Antibody Fv variants against a thiamine-binding protein domain-containing protein

The target was a bacterial thiamine-binding protein domain-containing protein (residues written without a prefix): MLAEIQVSPRPSGTDDDRYAHVDAAIAVIESSGLVHEVGAMGTTVQGSPDEIWPLLRAVHEATLAAGADGVTSVIKVGQARGDAGPSILDLVGKFRRGSGECAPAAD

The starting Fv (heavy chain H: and light chain L:, each numbered sequentially) was: VH: EVQLVESGAEVKKPGSSVKVSCKASGYTSRLDAIHWVRQAPGQGLEWMGGILFIGDLTYYAQKFQGRVTITADESTSTAYMELSSLRSEDTAVYYCARINVRKTTAFDVWGQGTTVTVSS VL: QSALTQPASVSGSLGQSVTISCTGTSSDVENLKHLSWYQQHPGKAPNLMIYETTRASGVSNRFSGSKSGNTASLTISGLQAEDEADYYCSSLGSGFRWVFGGGTKLTVL

Here is the predicted structure of the unmutated complex.
Amino acid sequence: MLAEIQVSPRPSGTDDDRYAHVDAAIAVIESSGLVHEVGAMGTTVQGSPDEIWPLLRAVHEATLAAGADGVTSVIKVGQARGDAGPSILDLVGKFRRGSGECAPAAD
Amino acid sequence: EVQLVESGAEVKKPGSSVKVSCKASGYTSRLDAIHWVRQAPGQGLEWMGGILFIGDLTYYAQKFQGRVTITADESTSTAYMELSSLRSEDTAVYYCARINVRKTTAFDVWGQGTTVTVSS
Amino acid sequence: QSALTQPASVSGSLGQSVTISCTGTSSDVENLKHLSWYQQHPGKAPNLMIYETTRASGVSNRFSGSKSGNTASLTISGLQAEDEADYYCSSLGSGFRWVFGGGTKLTVL
Repeated sequence: MLAEIQVSPRPSGTDDDRYAHVDAAIAVIESSGLVHEVGAMGTTVQGSPDEIWPLLRAVHEATLAAGADGVTSVIKVGQARGDAGPSILDLVGKFRRGSGECAPAAD
Repeated sequence: EVQLVESGAEVKKPGSSVKVSCKASGYTSRLDAIHWVRQAPGQGLEWMGGILFIGDLTYYAQKFQGRVTITADESTSTAYMELSSLRSEDTAVYYCARINVRKTTAFDVWGQGTTVTVSS
Repeated sequence: QSALTQPASVSGSLGQSVTISCTGTSSDVENLKHLSWYQQHPGKAPNLMIYETTRASGVSNRFSGSKSGNTASLTISGLQAEDEADYYCSSLGSGFRWVFGGGTKLTVL
């Protein structure tokens, strides 16, 4: 299963750290050990449905826990029957140049 | 500073369940995760599972899937680990340990350990 | 049978240096993601010493960590009697799964 989540907390951070609340959401993804890719407009995560759905909630709520007054999130999910869908690497691998195409899972 | 205090030692019979508590005190955060690590007598550390307080995100070691349940009460900053269908090989010290996802991604605070003895 | 392999024991004399290795033996942990080192004295809880290559707060500069490829090392210089303990490495595997190494008993001679 693939999911892309864009969090838009209000505010996005503090006076001293403009994106502190967004970074809290990314830190939750980093702590999951799932294969992911942080993009300019959102973060793509790869995993099983039972890993992804609870993670999406935690990522959204992390912005509020960090101090945001509110958050709007855009979530896109892709899932194939029997988890036979493509990986992040399958979709973007030909466009990468030796960078290790996404942040590895904690493998 | 953060401290983790676990519930007291327990003696259990095979086939029963045990529930160990872990109360976090001090400067806690919703971005804290509480993990459970056990150690059988004379053996190494074995990770069992954990819970992130925000969103109640739980995850378990495959070995314990179906026997372990980890829960949290965010209002009291307390995590719980329940291990069912106890066997003699479940005799161990059960530690809780903290990860804060925004600080170090490592077990930086540990409880004192809870001794669970399973004997017939 | 941990996917993180450590020697069962190492020894060194007072004032010498020792190195404890930790090797990721499966694809799950070979990248040593969030690698950390713990010291455990008998009857006590483990204590965080190093995360990646950074010492935890209050840890002596005699302790240092390094990581290269699938192998990490904990080096203890200027060995003291209180360094005699068990040492564990840990890493985050795929699927939210943390792994501990089998542990290394350090004996100070």

All structures and outcomes were computed predictions, and none was confirmed by experiment.

(1) The binder was changed by H:L31->M and L:F96->I, and predicted binding was impaired relative to the starting design, which remained the reference. H:L31 had rested against A62, while L:F96 had contacted S32, L34 and E51 and shared a backbone hydrogen bond with S32. The variant could not be placed reliably on the target, so its new contacts were unknown, and either change could have been responsible.

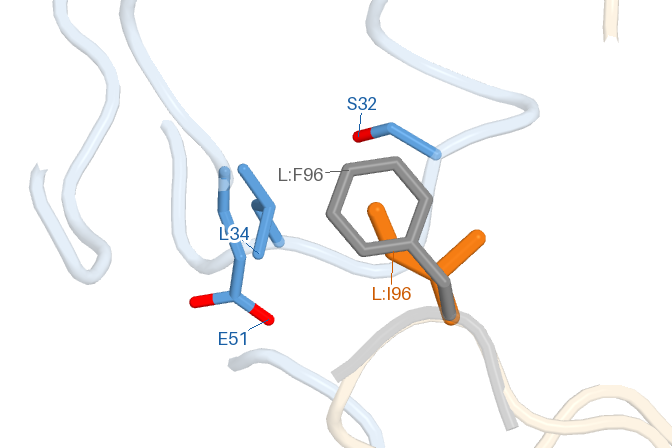
L:F96->I beside S32, L34 and E51, with the old side chain in gray, the new one in orange and target residues in blue. The close-ups each come from a single predicted structure, whose polar contacts are dashed; only those that persist from model to model count as bonds in the text.

(2) With H:I54->Y and L:E30->N in place, predicted binding fell. H:I54 had lain against the helical residues E61 and A62, whereas L:E30 had no consistent contact. No dependable bound arrangement emerged. A tyrosine ring may have been too bulky beside the helix, although its effect was not separated from that of the light-chain change.

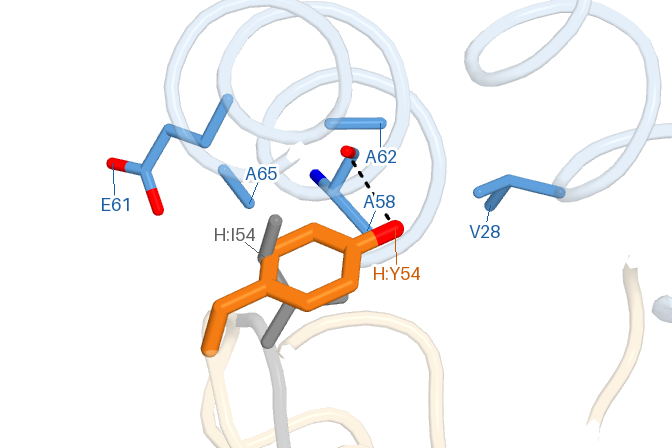
H:I54->Y with target residues V28, A58, E61, A62 and A65.

(3) The variant carrying H:R30->K and L:L35->V was predicted to bind about as tightly as the reference. Lysine preserved both the positive charge of arginine and its contact with A65, and neither leucine nor valine at L:35 engaged the target consistently. L:F96 lost its contact with E51 at no evident net cost. Neither change was kept from this variant.

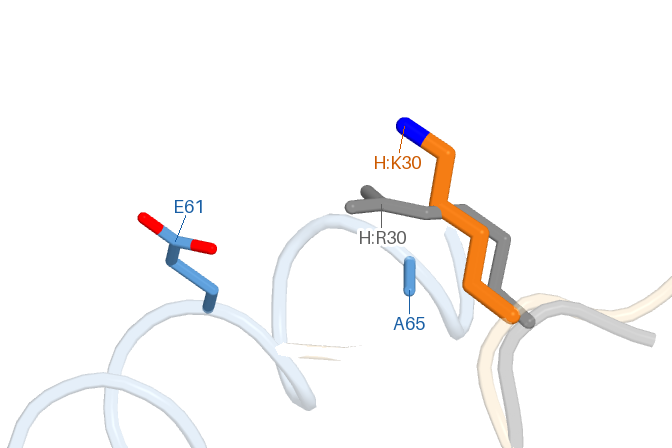
H:R30->K with target residues E61 and A65.

(4) H:I54->V was predicted to favor complex formation, and the variant became the reference. Isoleucine had contacted E61 and A62. Valine, one carbon smaller, retained only E61, while nearby H:L57 gained a contact with A58. The smaller branched side chain may have allowed CDR-H2 to settle more comfortably against this alanine-rich helix.

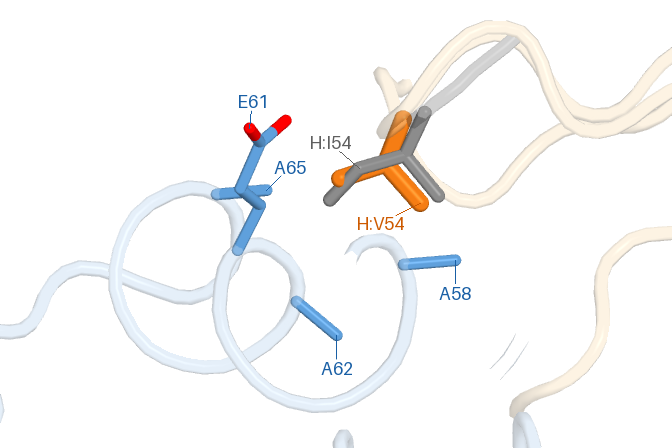
H:I54->V with target residues A58, E61, A62 and A65.

(5) In the variant with H:G55->R and L:G93->A, predicted recognition of the target was far poorer than in the reference. H:G55 had only grazed R57, A58 and E61, as L:G93 had G33 and A106. The variant had no reliable placement. Glycine permits tight turns and close approach, so a side chain at either site may have distorted a loop or crowded the target.

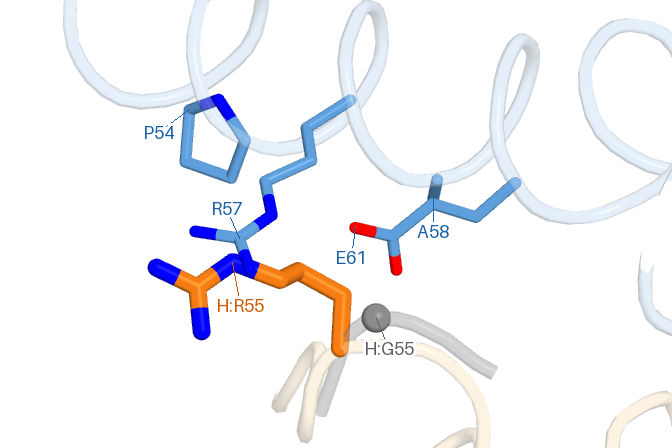
H:G55->R with target residues P54, R57, A58 and E61.

(6) The binder was changed by L:S94->P and L:W98->H, and a large enhancement of predicted binding followed, making this the reference. Serine had brushed G33, A105 and A106, proline brushed only G33, and neither residue at L:98 made a stable contact. Elsewhere, H:L31 gained A66, H:V101 gained V28 and H:T105 gained S31, while H:R102 lost A24. The benefit therefore appeared indirect, perhaps through a stiffer CDR-L3 or an altered fit between the variable domains, and could not be assigned to either change alone.

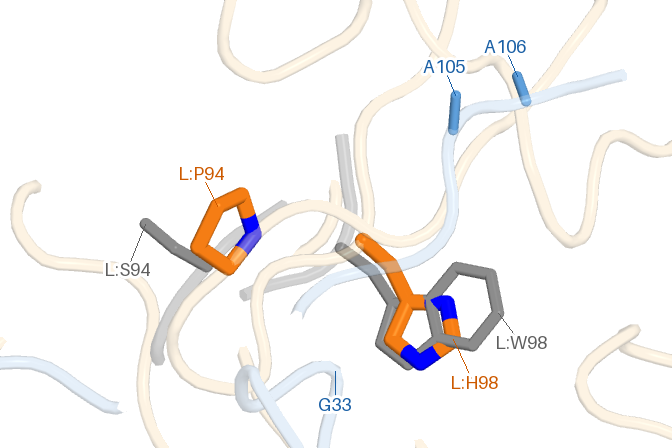
L:S94->P and L:W98->H with target residues G33, A105 and A106.

(7) With H:L31->H and L:G95->A in place, predicted binding fell sharply. H:L31 had covered A62, A65 and A66, while L:G95 had only skimmed S32, G33, L34 and E51. The modelled complex was too uncertain to show new contacts. Polar histidine plausibly suited the three alanines less well than leucine did, but the light-chain alanine may also have contributed.

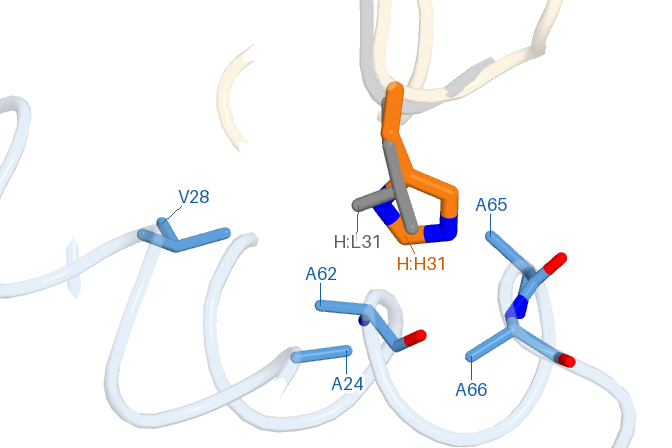
H:L31->H, overlaid on the pose of the reference, with target residues A24, V28, A62, A65 and A66.

(8) The variant carrying H:R30->K and L:G95->Y was predicted to bind more tightly than the reference and replaced it. Lysine again kept the contact with A65. Where glycine had hardly reached the target, L:Y95 lay against L34 and E51, hydrogen-bonded to the E51 backbone and formed a backbone-to-backbone hydrogen bond with S32. These contacts, and the neutral result for the pair containing H:R30->K in variant 3, suggested tyrosine as the likelier contributor, though it was not tested alone.

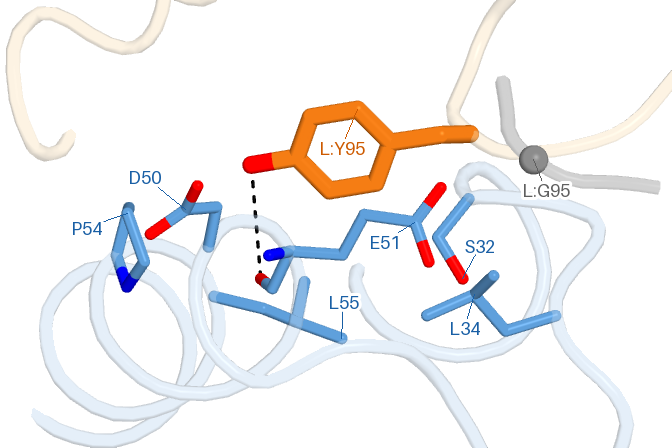
L:G95->Y with target residues S32, L34, D50, E51, P54 and L55.

(9) H:V54->R was predicted to strongly disfavor complex formation. Valine had sat against E61, but arginine made only glancing contact with E61 and A65, and H:L31 lost A66. No salt bridge to E61 appeared despite the opposite charges. The position seemed to call for compact nonpolar packing, which a long, charged side chain supplied poorly.

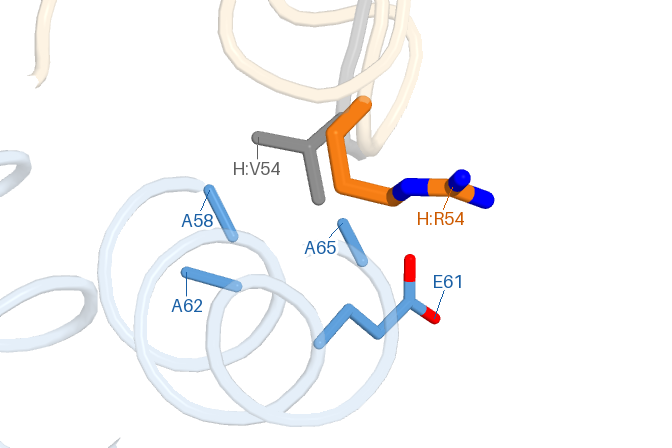
H:V54->R with target residues A58, E61, A62 and A65.

(10) In the variant with L:E30->D and L:Y95->W, predicted recognition was about equal to that of the reference, which was retained. L:30 still had no consistent contact. Tryptophan kept the backbone bond with S32 and the packing against L34 and E51, and added packing against S32 and L55. However, the hydrogen bond to E51 disappeared and L:F96 lost L55, so the larger ring seemed mainly to redistribute contacts.

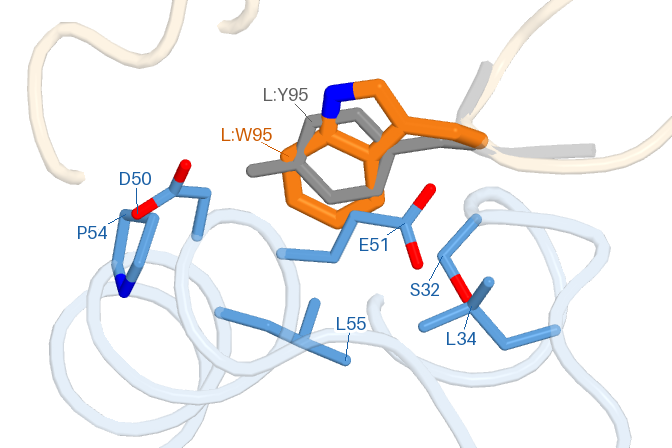
L:Y95->W with target residues S32, L34, E51 and L55.

(11) The binder was changed by L:H34->M, with essentially no net effect on predicted binding. Histidine had contacted A106 near the target's C-terminus, whereas methionine only brushed E30 of the target. H:R102 regained A24 and H:V101 lost V28. The contact with A106 thus appeared dispensable, but the change was not carried forward.

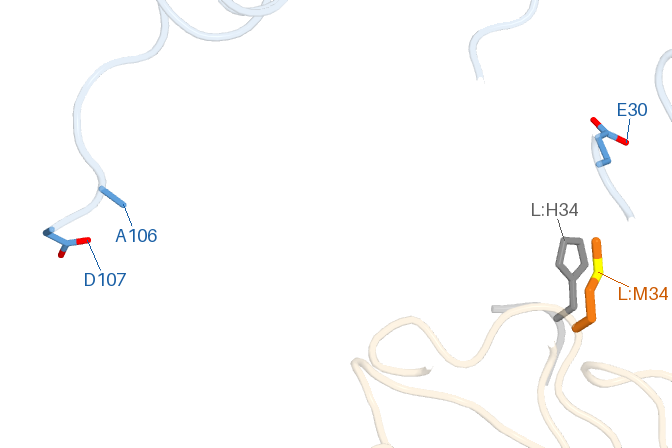
L:H34->M with target residues E30, A106 and D107.

(12) With H:L52->I and L:L92->P in place, predicted binding fell. H:L52 had lightly touched V28 and A58, and L:L92 had rested on S31 and G33, but neither replacement held a contact. H:L31 also lost A65, and H:V101 lost A27 and S31. A contact between H:L57 and A58 and a hydrogen bond from H:R102 to the A20 backbone did not compensate. Reduced packing around S31 was a plausible cause, although the two changes were not tested separately.

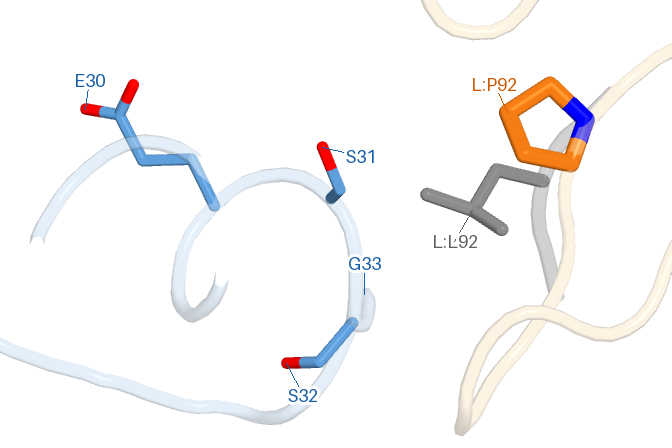
L:L92->P with target residues E30, S31, S32 and G33.

(13) The variant carrying H:R102->V and L:Y95->F was predicted to bind on par with the reference and was not adopted. Arginine had only skimmed A20, A24, A27 and A66, while valine settled against A24. Phenylalanine kept the S32 backbone bond and the packing against L34 and E51 but, lacking a hydroxyl, made no hydrogen bond to E51. The H:G55 backbone gained a hydrogen bond to E61, while H:V101 lost A27 and H:T105 lost S31. Together with variant 10, this suggested that the ring at L:95 mattered more than the hydroxyl.

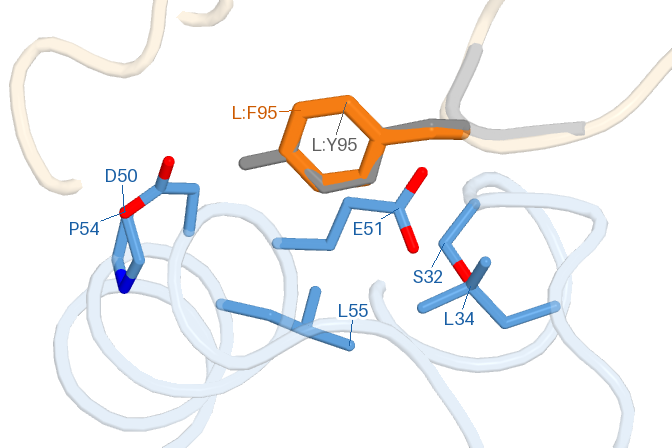
L:Y95->F with target residues S32, L34, E51 and L55.

(14) L:K33->R was predicted to leave complex formation about the same, and the reference stood. Both residues hydrogen-bonded to the G33 backbone, with lysine also lying against A105 and arginine against G33 itself. Either long, basic side chain appeared able to serve as the hydrogen-bond donor to this target loop.

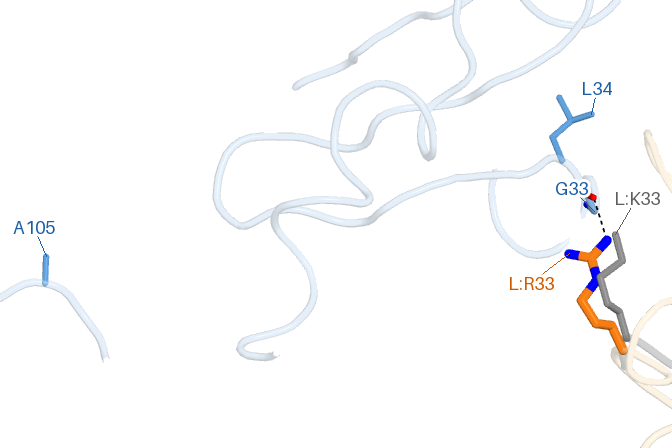
L:K33->R with target residues G33, L34 and A105.

(15) In the variant with H:L31->V and L:Y95->N, predicted recognition was far poorer than in the reference. Valine reached only A62, where leucine had also covered A65 and A66. Asparagine kept the S32 backbone bond and the packing against E51, but lost L34 and the hydrogen bond to E51. Although H:V54 gained A62, both changes removed nonpolar surface from the interface, and either or both could have explained the decline.

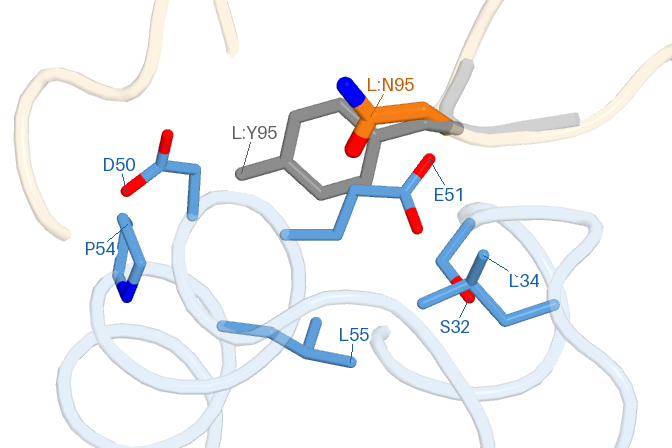
L:Y95->N with target residues S32, L34, E51 and L55.

(16) The binder was changed by H:L31->A and L:F96->H, and predicted binding was severely impaired. H:L31 had spanned A62, A65 and A66, and L:F96 had contacted S31, S32 and L55 while bonding to S32 backbone to backbone. No trustworthy bound arrangement was obtained. Alanine was probably too short to span its patch, and histidine may have been too polar beside L55, but their separate effects were unresolved.

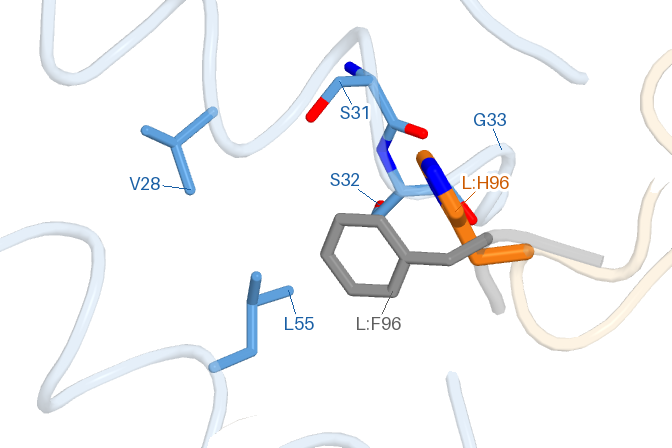
L:F96->H, overlaid on the pose of the reference, with target residues V28, S31, S32, G33 and L55.

The best design overall was variant 8, which carried H:R30->K, H:I54->V, L:S94->P, L:G95->Y and L:W98->H. Its interface was modelled with confidence, and its predicted binding was far better than that of the starting design.

Its sequence was: VH: EVQLVESGAEVKKPGSSVKVSCKASGYTSKLDAIHWVRQAPGQGLEWMGGILFVGDLTYYAQKFQGRVTITADESTSTAYMELSSLRSEDTAVYYCARINVRKTTAFDVWGQGTTVTVSS VL: QSALTQPASVSGSLGQSVTISCTGTSSDVENLKHLSWYQQHPGKAPNLMIYETTRASGVSNRFSGSKSGNTASLTISGLQAEDEADYYCSSLGPYFRHVFGGGTKLTVL

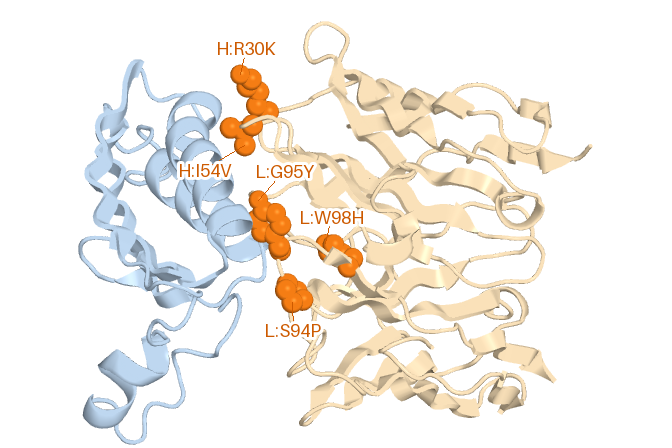
The whole final complex, with the target in pale blue, the binder in pale orange and the side chains that differ from the start as orange spheres.

Taken together, the predictions favored closely fitted nonpolar side chains on the target's alanine-rich helices. Leucine at H:31 covered A62, A65 and A66, compact valine at H:54 met E61, and H:V101 lay across A27, V28 and S31, supported by H:T105 on S31 and H:L57 on P54. Around S31 to L34, E51 and L55, they favored leucine at L:92, an aromatic ring at L:95 and phenylalanine at L:96, the last two also bonding to the S32 backbone. Proline at L:94 and histidine at L:98 were favored as a pair despite having little direct contact. Lysine or arginine served at H:30 and L:33, and L:34 and H:102 tolerated the replacements tried.

The predictions argued most directly against arginine at H:54. They also disfavored every variant that replaced H:L31 or L:F96, as well as those with tyrosine at H:54, proline at L:92, alanine or asparagine at L:95, or side chains in place of H:G55 and L:G93. Each of those variants contained two changes, so the cautions applied more firmly to the combinations than to any single residue.